User: What is the target, and where does the binder sit on it?

Advisor: The target is a lysozyme from Autographiviridae, a family of bacteriophages, and the sequence may cover just one domain. The site combines a short helical stretch, the loop that follows it, the chain's N-terminus and other nearby loops. All structures here are computed, and so is every verdict on whether a change strengthens, weakens or maintains binding; nothing is measured.

User: Here are the sequences, the second a 70-residue minibinder.

Target: MDNNYRARTDFIVVHSTKTKSNQDLNAKDITLLHRKEGFFHNAFHFIIKRDGTIEEGRPEDMSGAILPINQPLITNQNSIAIALVGGLADDGKSLDTNFTYLQYASLRELVKRLKKKYKVEVVGCRNAINSKSCMSFDVLSIVD

Starting binder: PKLPEKILENVRQEAKIFFPDDPEVVRKIMQALEDYTEGTIDEVMEIIKDYSEEIQETVKEHLEVVLKNN

The predicted pose of the binder on its target:
């Protein structure tokens, strides 16, 4: 009856919320924003707040929603989405890798935990979508 | 009133994720949202009444937000 499980888990895609360094969001905040956009639930599985706190959004085993339709390799049906709160410069226009060291530490911990459960490759949003709307972020330099 | 097309696209994707074995349910939900009214939430809740309470609550909370903000 309820069959919305992700078919497989091959990738972790790391996104940003595209918010300023002085804007900290929690999972509830993001759920509300995504519901306004037409999502039924938070589109990210995990959210890493600026202080490094890891919160759950979309249930871990549910198919994702943040990636576009018709992705050729990395899809909503084969990936987990992790969002780092931040990524927008103070001018509110430019992308900026303004994440905190606590967020990086939490990202490493979360990726390590998920790799114990799934056989996954970690990629950044730009590499998954190939869009300039995603920041160029060397996620492998952080998690390897 | 009508929702922006980008929002409807996201709703359609979510409906397919939440109701993957029931394409007719997805079609009925999207039809109900094409030109929504004060009765649209009740209409959608009737369409999904046999699904779990968790699913029904999730969809209801979503509709309350998306229709109020558009």
């Amino acid at each position: 009856m309820d069959n919305n499980y992700r078919a497989r888990t091959d990738f972790i895609v790391v996104h940003s919320t595209k918010t300023k360094s002085n804007q900290d969001l929690n999972a509830k905040d993001i759920t509300l924003l995504h519901r306004k956009e037409g999502f039924f639930h938070n589109a990210f599985h995990f959210i890493i707040k600026r202080d490094g706190t890891i919160e759950e959004g979309r249930p871990e085993d549910m198919s994702g929603a943040i990636l576009p339709i018709n992705q050729p390799l990395i899809t909503n049906q084969n990936s987990i989405a992790i969002a780092l709160v931040g990524g927008l410069a103070d001018d509110g226009k430019s992308l900026d890798t303004n994440f905190t060291y606590l967020q990086y530490a939490s990202l490493r911990e979360l990726v390590k935990r998920l790799k114990k459960k799934y056989k996954v490759e970690v990629v950044g949003c730009r590499n998954a979508i190939n869009s300039k709307s995603c920041m160029s972020f060397d996620v492998l330099s952080i998690v390897d | 009133p009508k929702l922006p097309e980008k929002i409807l696209e996201n709703v359609r994707q979510e409906a397919k994720i939440f109701f993957p074995d029931d394409p007719e349910v997805v079609r009925k939900i999207m039809q109900a949202l094409e030109d929504y009214t004060e009765g649209t939430i009740d209409e959608v809740m009737e369409i999904i009444k046999d699904y779990s309470e968790e699913i029904q609550e999730t969809v209801k909370e979503h509709l309350e937000v998306v229709l109020k903000n558009n």

How do they meet?

Advisor: Mainly through binder helices 1 and 4, which flank the target's G38, F39 and F40. Helix 1 also reaches target R58 and M62, while helix 4 lies along target L32, R35 and K36. Binder loops touch target D2, N3 and N4.

User: Every swap is in the binder, made on the best design so far. What does E14→A + V65→D do?

Advisor: It gives a much poorer predicted binder. In helix 1, E14 packs against target F39 and F40, hydrogen-bonds to the backbone of F40 and H41, and forms a salt bridge with R58. Alanine keeps only the F40 packing. In helix 4, D65 trades valine's packing on target L32, R35 and K36 for a salt bridge to R35. The binder shifts, and either swap could be responsible.

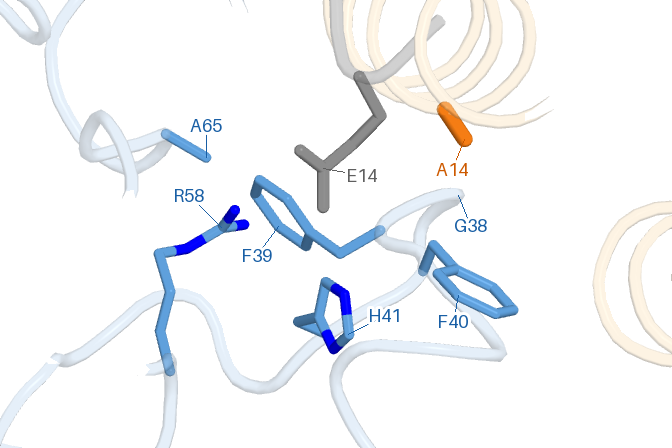
E14→A near target F39, F40, H41 and R58, with the old side chain gray, the new one orange and the target's residues blue. Here and below, any dashes link polar atoms that lie close in one sampled model; the description keeps to bonds found in a majority of the models.

User: How about I7→K + V11→R + Q13→E, all in helix 1?

Advisor: Together they are predicted to weaken binding greatly. The original residues rest on target E37, on G38 and F40, and on I69, respectively. The variant has no reliable placement. A long, charged arginine may fit badly where the binder's backbone hydrogen-bonds to target G38, but it isn't tested alone.

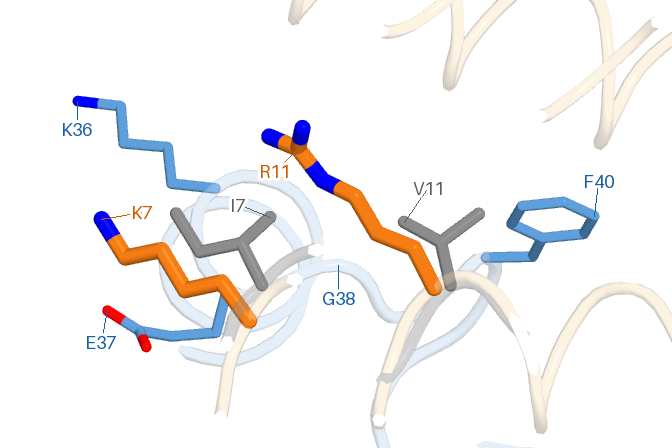
V11→R and I7→K beside target K36, E37, G38 and F40.

User: And E14→I by itself?

Advisor: This is a far poorer predicted binder, with no dependable pose. Isoleucine is hydrophobic, but its side chain can neither accept hydrogen bonds from the target's backbone nor pair with target R58. That suggests the carboxylate is what counts here.

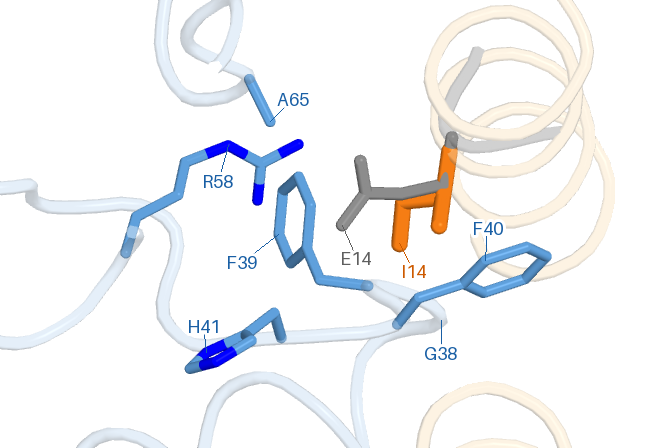
E14→I laid onto the earlier design's pose, with target F39, F40, H41 and R58.

User: What happens with F18→L, further along helix 1?

Advisor: It is predicted to weaken binding. Phenylalanine spans target F40 and M62, whereas leucine reaches only F40. Binder I17 picks up M62, but binder A15, T58 and V59 all lose touch with F40. The larger ring probably helps hold this hydrophobic cluster together.

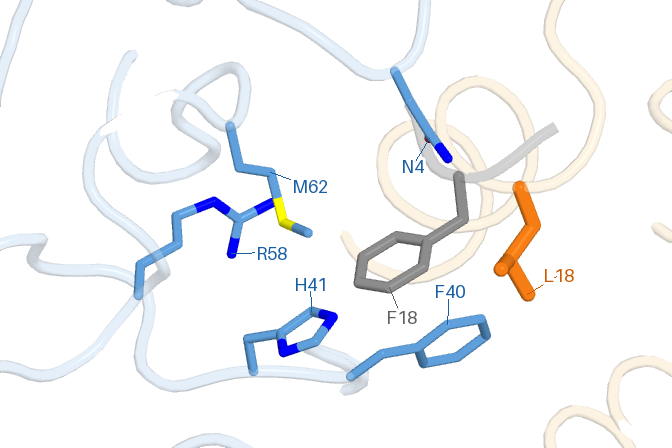
F18→L next to target F40 and M62.

User: What about P20→Q, in the loop after that helix?

Advisor: Predicted binding is about the same. Proline lies against target N3 and N4; glutamine stays on N3 and hydrogen-bonds to its backbone. Binder V11 and A15 slip off target F40, perhaps offsetting that bond. The starting design stays.

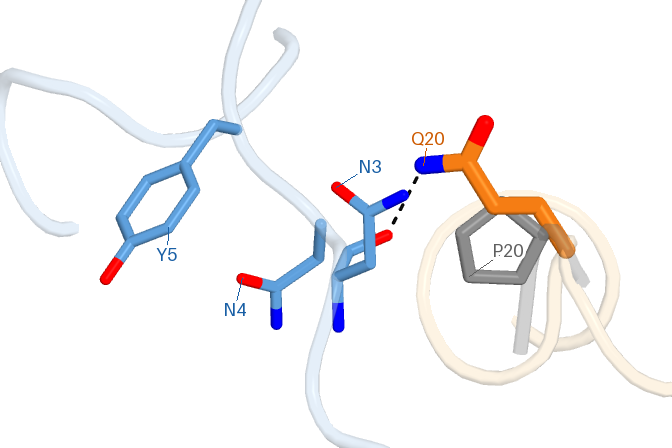
P20→Q alongside target N3, N4 and Y5.

User: How does E14→L + E61→W fare?

Advisor: The pair makes a much poorer predicted binder, and the model cannot place it with confidence. Leucine gives up the polar bonds of E14, while tryptophan in helix 4 removes the charge that pairs with target R35. Given the round with isoleucine, the first swap could be enough.

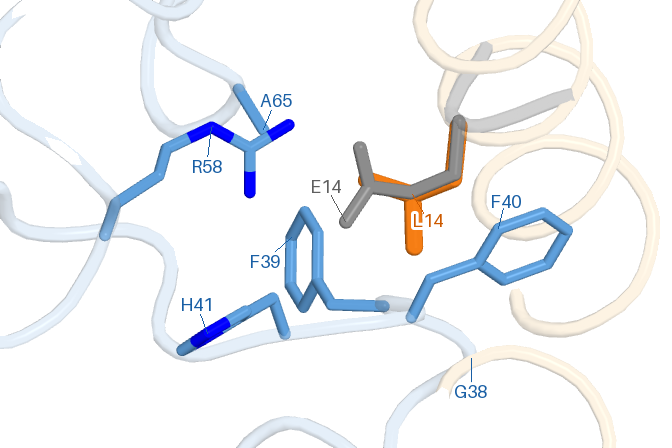
E14→L superimposed on the earlier design's pose, with target F39, F40, H41 and R58.

User: And A15→E + N70→L?

Advisor: These are predicted to weaken binding sharply. Glutamate in helix 1 touches target F40 as alanine does, but brings a charge against a nonpolar ring, a plausible cost. At the C-terminus, asparagine only grazes target K36 and leucine finds no lasting contact. Binder V11 also loses target F40, and binder H62 its packing on F39.

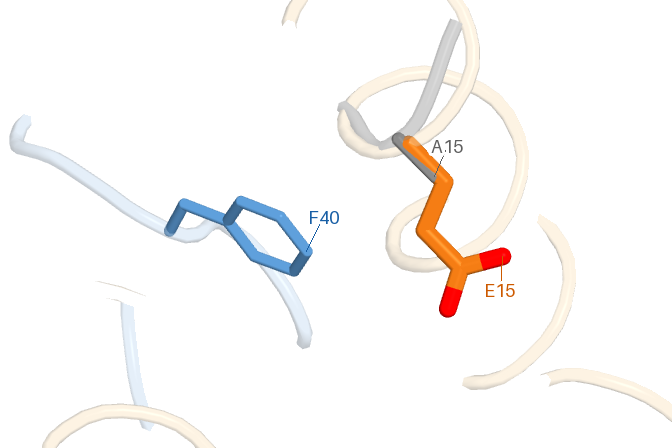
A15→E beside target F40.

User: What comes of E14→P + I17→M?

Advisor: A far poorer predicted binder, with no trustworthy pose. Proline removes the carboxylate and tends to disrupt helices. Methionine replaces an isoleucine that rests on target S63 and A65, but its own effect can't be separated out.

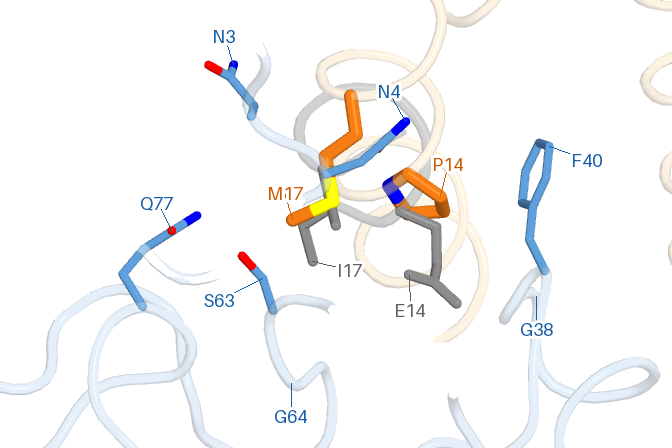
I17→M and E14→P amid target N3, N4, F40, S63 and G64.

User: How about I7→V + V65→I + N70→H?

Advisor: This is a better predicted binder, and it becomes the best design so far. V7 still sits on target E37. The slightly larger I65 keeps target L32, R35 and K36, whose long side chains offer nonpolar surface even where their tips are charged. H70 turns a glancing contact into a hydrogen bond with the K36 backbone, and binder T58 gains target H41. No swap can be credited alone, and all three carry forward.

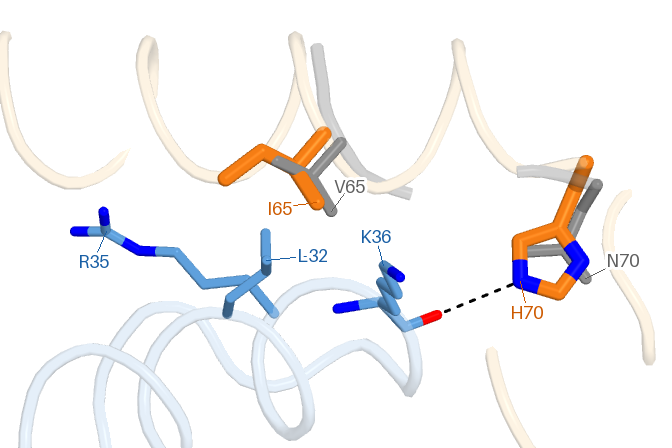
V65→I and N70→H with target L32, R35 and K36.

User: What does E14→F + Y51→L + T58→E do?

Advisor: It is predicted to weaken binding severely, leaving the pose uncertain. Loop residue Y51 only brushes target M1 and D2, but T58 in helix 4 packs on target F40 and H41, where a charge may be unwelcome. Losing the E14 carboxylate could again be sufficient.

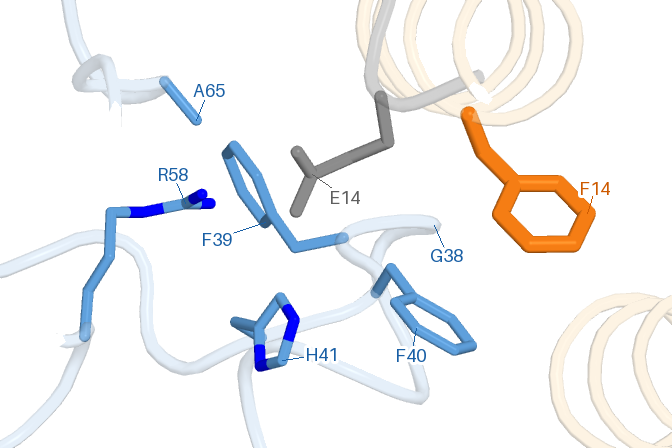
E14→F near target F39, F40, H41 and R58.

User: And N10→R + A15→Y + N69→E?

Advisor: The result is a much poorer predicted binder. R10 keeps asparagine's hydrogen bond to the backbone of target E37 and adds a salt bridge with that residue. Y15 remains on target F40, and E69 on K36. However, binder V11 loses its backbone bond to target G38, and binder E14 its bond to H41. The bulkier side chains may nudge helix 1 out of place.

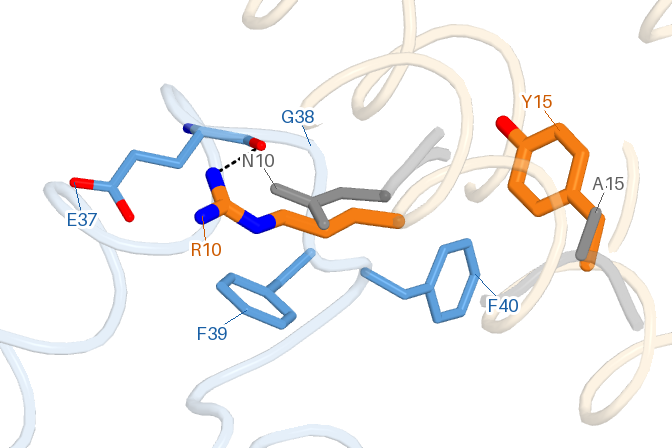
N10→R and A15→Y against target E37, G38, F39 and F40.

User: What about Q13→M?

Advisor: It is predicted to weaken binding. In the best design so far, glutamine hydrogen-bonds to the backbone of target A65 and packs on target I69. Methionine packs on both without the bond. Further away, binder S52 and I55 lose target D2, so the cost may not be purely local.

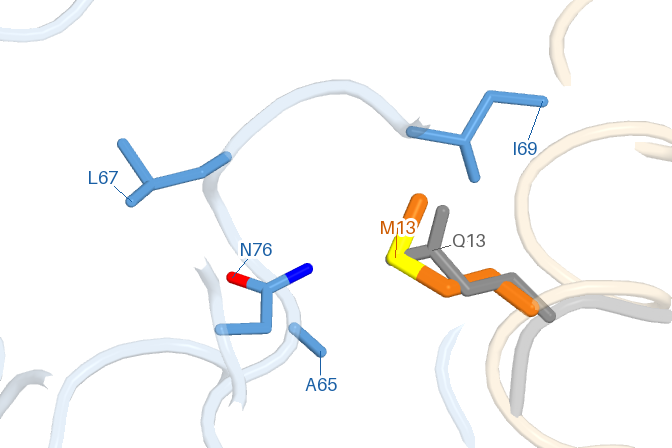
Q13→M among target A65, L67, I69 and N76.

User: How does E14→I + I65→E + H70→E turn out?

Advisor: It is a far poorer predicted binder that finds no convincing pose. The glutamates replace residues that pack on the target's helix and bond to its K36 backbone. Since E14→I is already very damaging alone, this round says little about them.

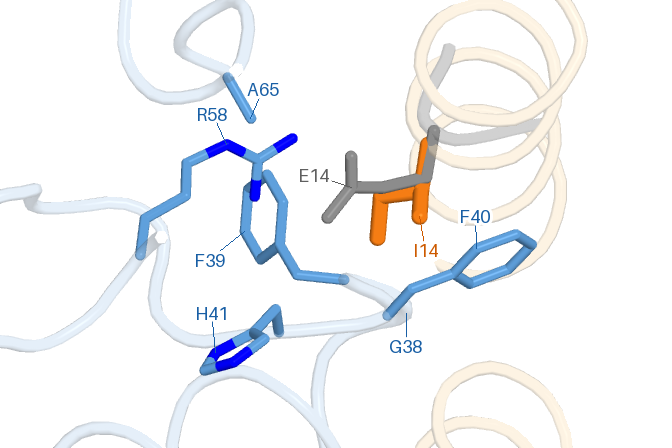
E14→I overlaid on the earlier design's pose, with target F39, F40, H41 and R58.

User: And F18→Y?

Advisor: This swap is predicted to strengthen binding, so it joins the best design so far. Tyrosine keeps the ring that spans target F40 and M62, consistent with an aromatic preference. The contacts don't explain the gain, though: no new hydrogen bond appears, and binder E14 loses its bond to target H41.

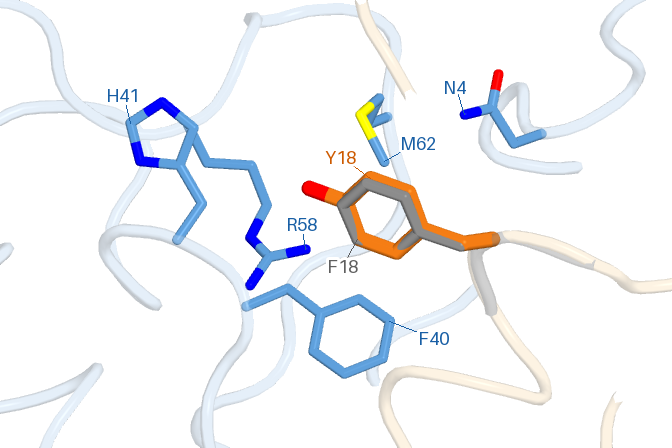
F18→Y next to target N4, F40 and M62.

User: What happens with V11→A + H62→A?

Advisor: They yield a better predicted binder, and both are kept. A11 gives up valine's packing on target G38 but retains the backbone hydrogen bond. In helix 4, A62 still touches target R35 and F40, while shedding histidine's contacts with G38 and F39, including a bond to the F39 backbone. Elsewhere, binder E14 regains target H41, binder Q13 bonds to target N76, and binder Y51 packs on target M1. Less bulk may let the helices settle better around the target's loop.

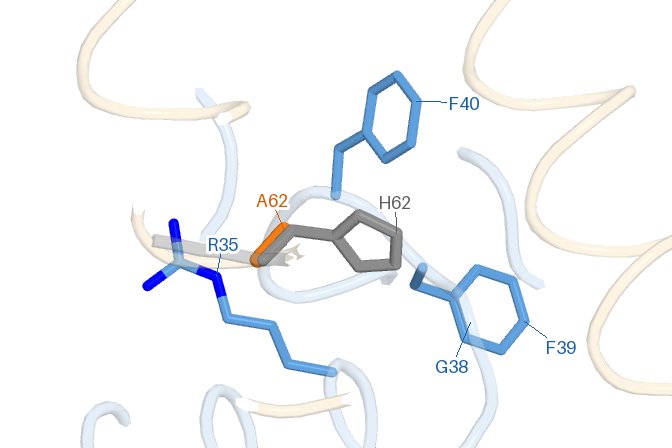
H62→A facing target R35, G38, F39 and F40.

User: How about E14→D + E61→D?

Advisor: Predicted binding is essentially unchanged, so neither is adopted. D14 no longer bonds to target H41, but keeps the packing, the F40 backbone bond and the R58 salt bridge, supporting the idea that the carboxylate is what matters. D61 falls short of a salt bridge with target R35, at no evident cost.

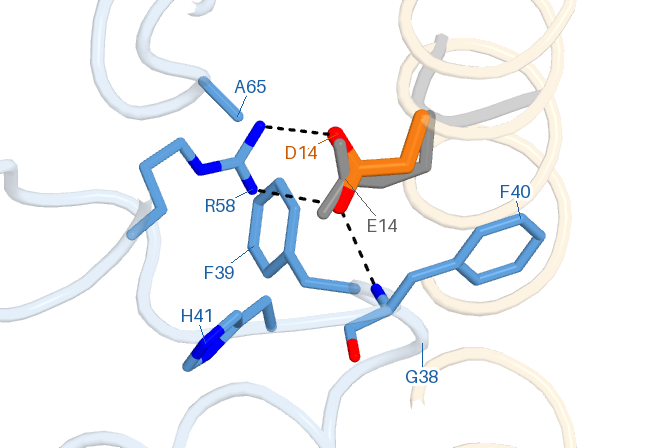
E14→D near target F39, F40, H41 and R58.

User: And Q13→I?

Advisor: It is predicted to leave binding about where it is, and glutamine stays. Isoleucine exchanges hydrogen bonds with target A65 and N76 for packing on A65 and I69. Those bonds therefore seem replaceable. Methionine touches the same residues yet fares worse, albeit in an earlier design, so the local contacts don't explain the difference.

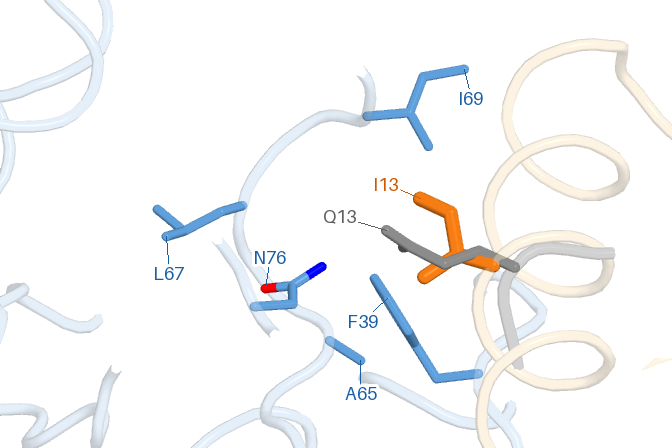
Q13→I among target A65, L67, I69 and N76.

User: What does E61→Q do?

Advisor: It gives a comparable predicted binder and isn't carried forward. The salt bridge with target R35 becomes a neutral hydrogen bond. As with aspartate, this suggests that the charge pair contributes little.

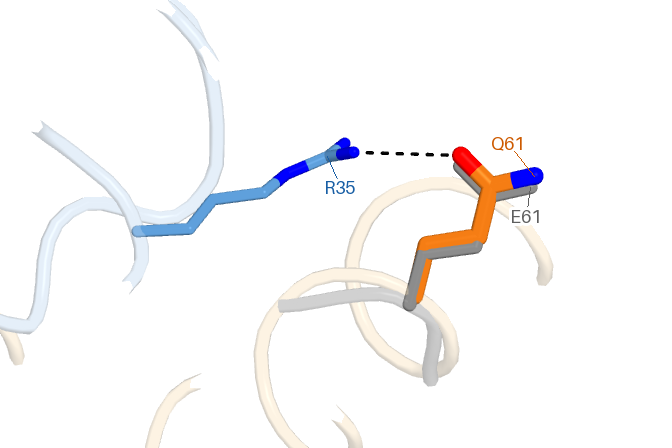
E61→Q beside target R35.

User: And A11→V?

Advisor: Predicted binding holds about level, so alanine remains. Valine packs on target G38 and F40 in place of the backbone bond to G38, and binder V66 also reaches G38. Since restoring valine costs little, H62→A is the likelier source of the gain from the double alanine swap.

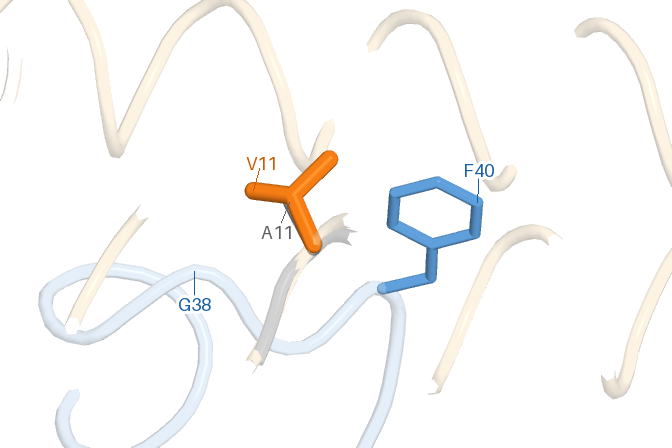
A11→V with target G38 and F40.

User: That is the last round. Which design comes out on top?

Advisor: The one carrying I7→V + V11→A + F18→Y + H62→A + V65→I + N70→H. It is a far better predicted binder than the start, with a confidently modelled interface.

Final binder: PKLPEKVLENARQEAKIYFPDDPEVVRKIMQALEDYTEGTIDEVMEIIKDYSEEIQETVKEALEIVLKNH

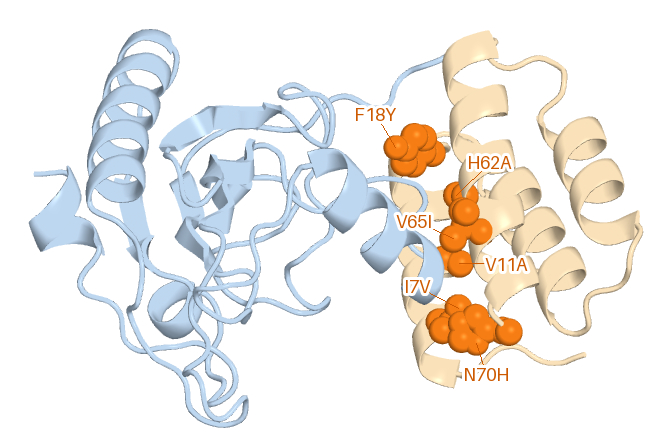
The whole final complex, with the target pale blue, the binder pale orange and the side chains that differ from the start as orange spheres.

User: So what does this target want from a binder?

Advisor: Above all, the predictions favor a carboxylate at binder position 14, glutamate or aspartate, to meet the target's F40 backbone and R58. Around target F40 they favor close, largely nonpolar packing: an aromatic ring at binder 18, preferably tyrosine, alanine at 15 and 62, and threonine and valine at 58 and 59. Binder N10 holds the target's E37 backbone, and either alanine or valine suits position 11. Isoleucine at binder 65 and histidine at 70 fit the target's helix, though they only improve the prediction as part of a group.

Binder positions 20 and 61 tolerate the polar alternatives tried, and 13 accepts glutamine or isoleucine, with methionine less favored. The predictions argue against nonpolar residues at 14 and leucine at 18. Less certainly, since those swaps come in combinations, they also disfavor charge or bulk at binder 11 and 15, close to the target's G38 and F40.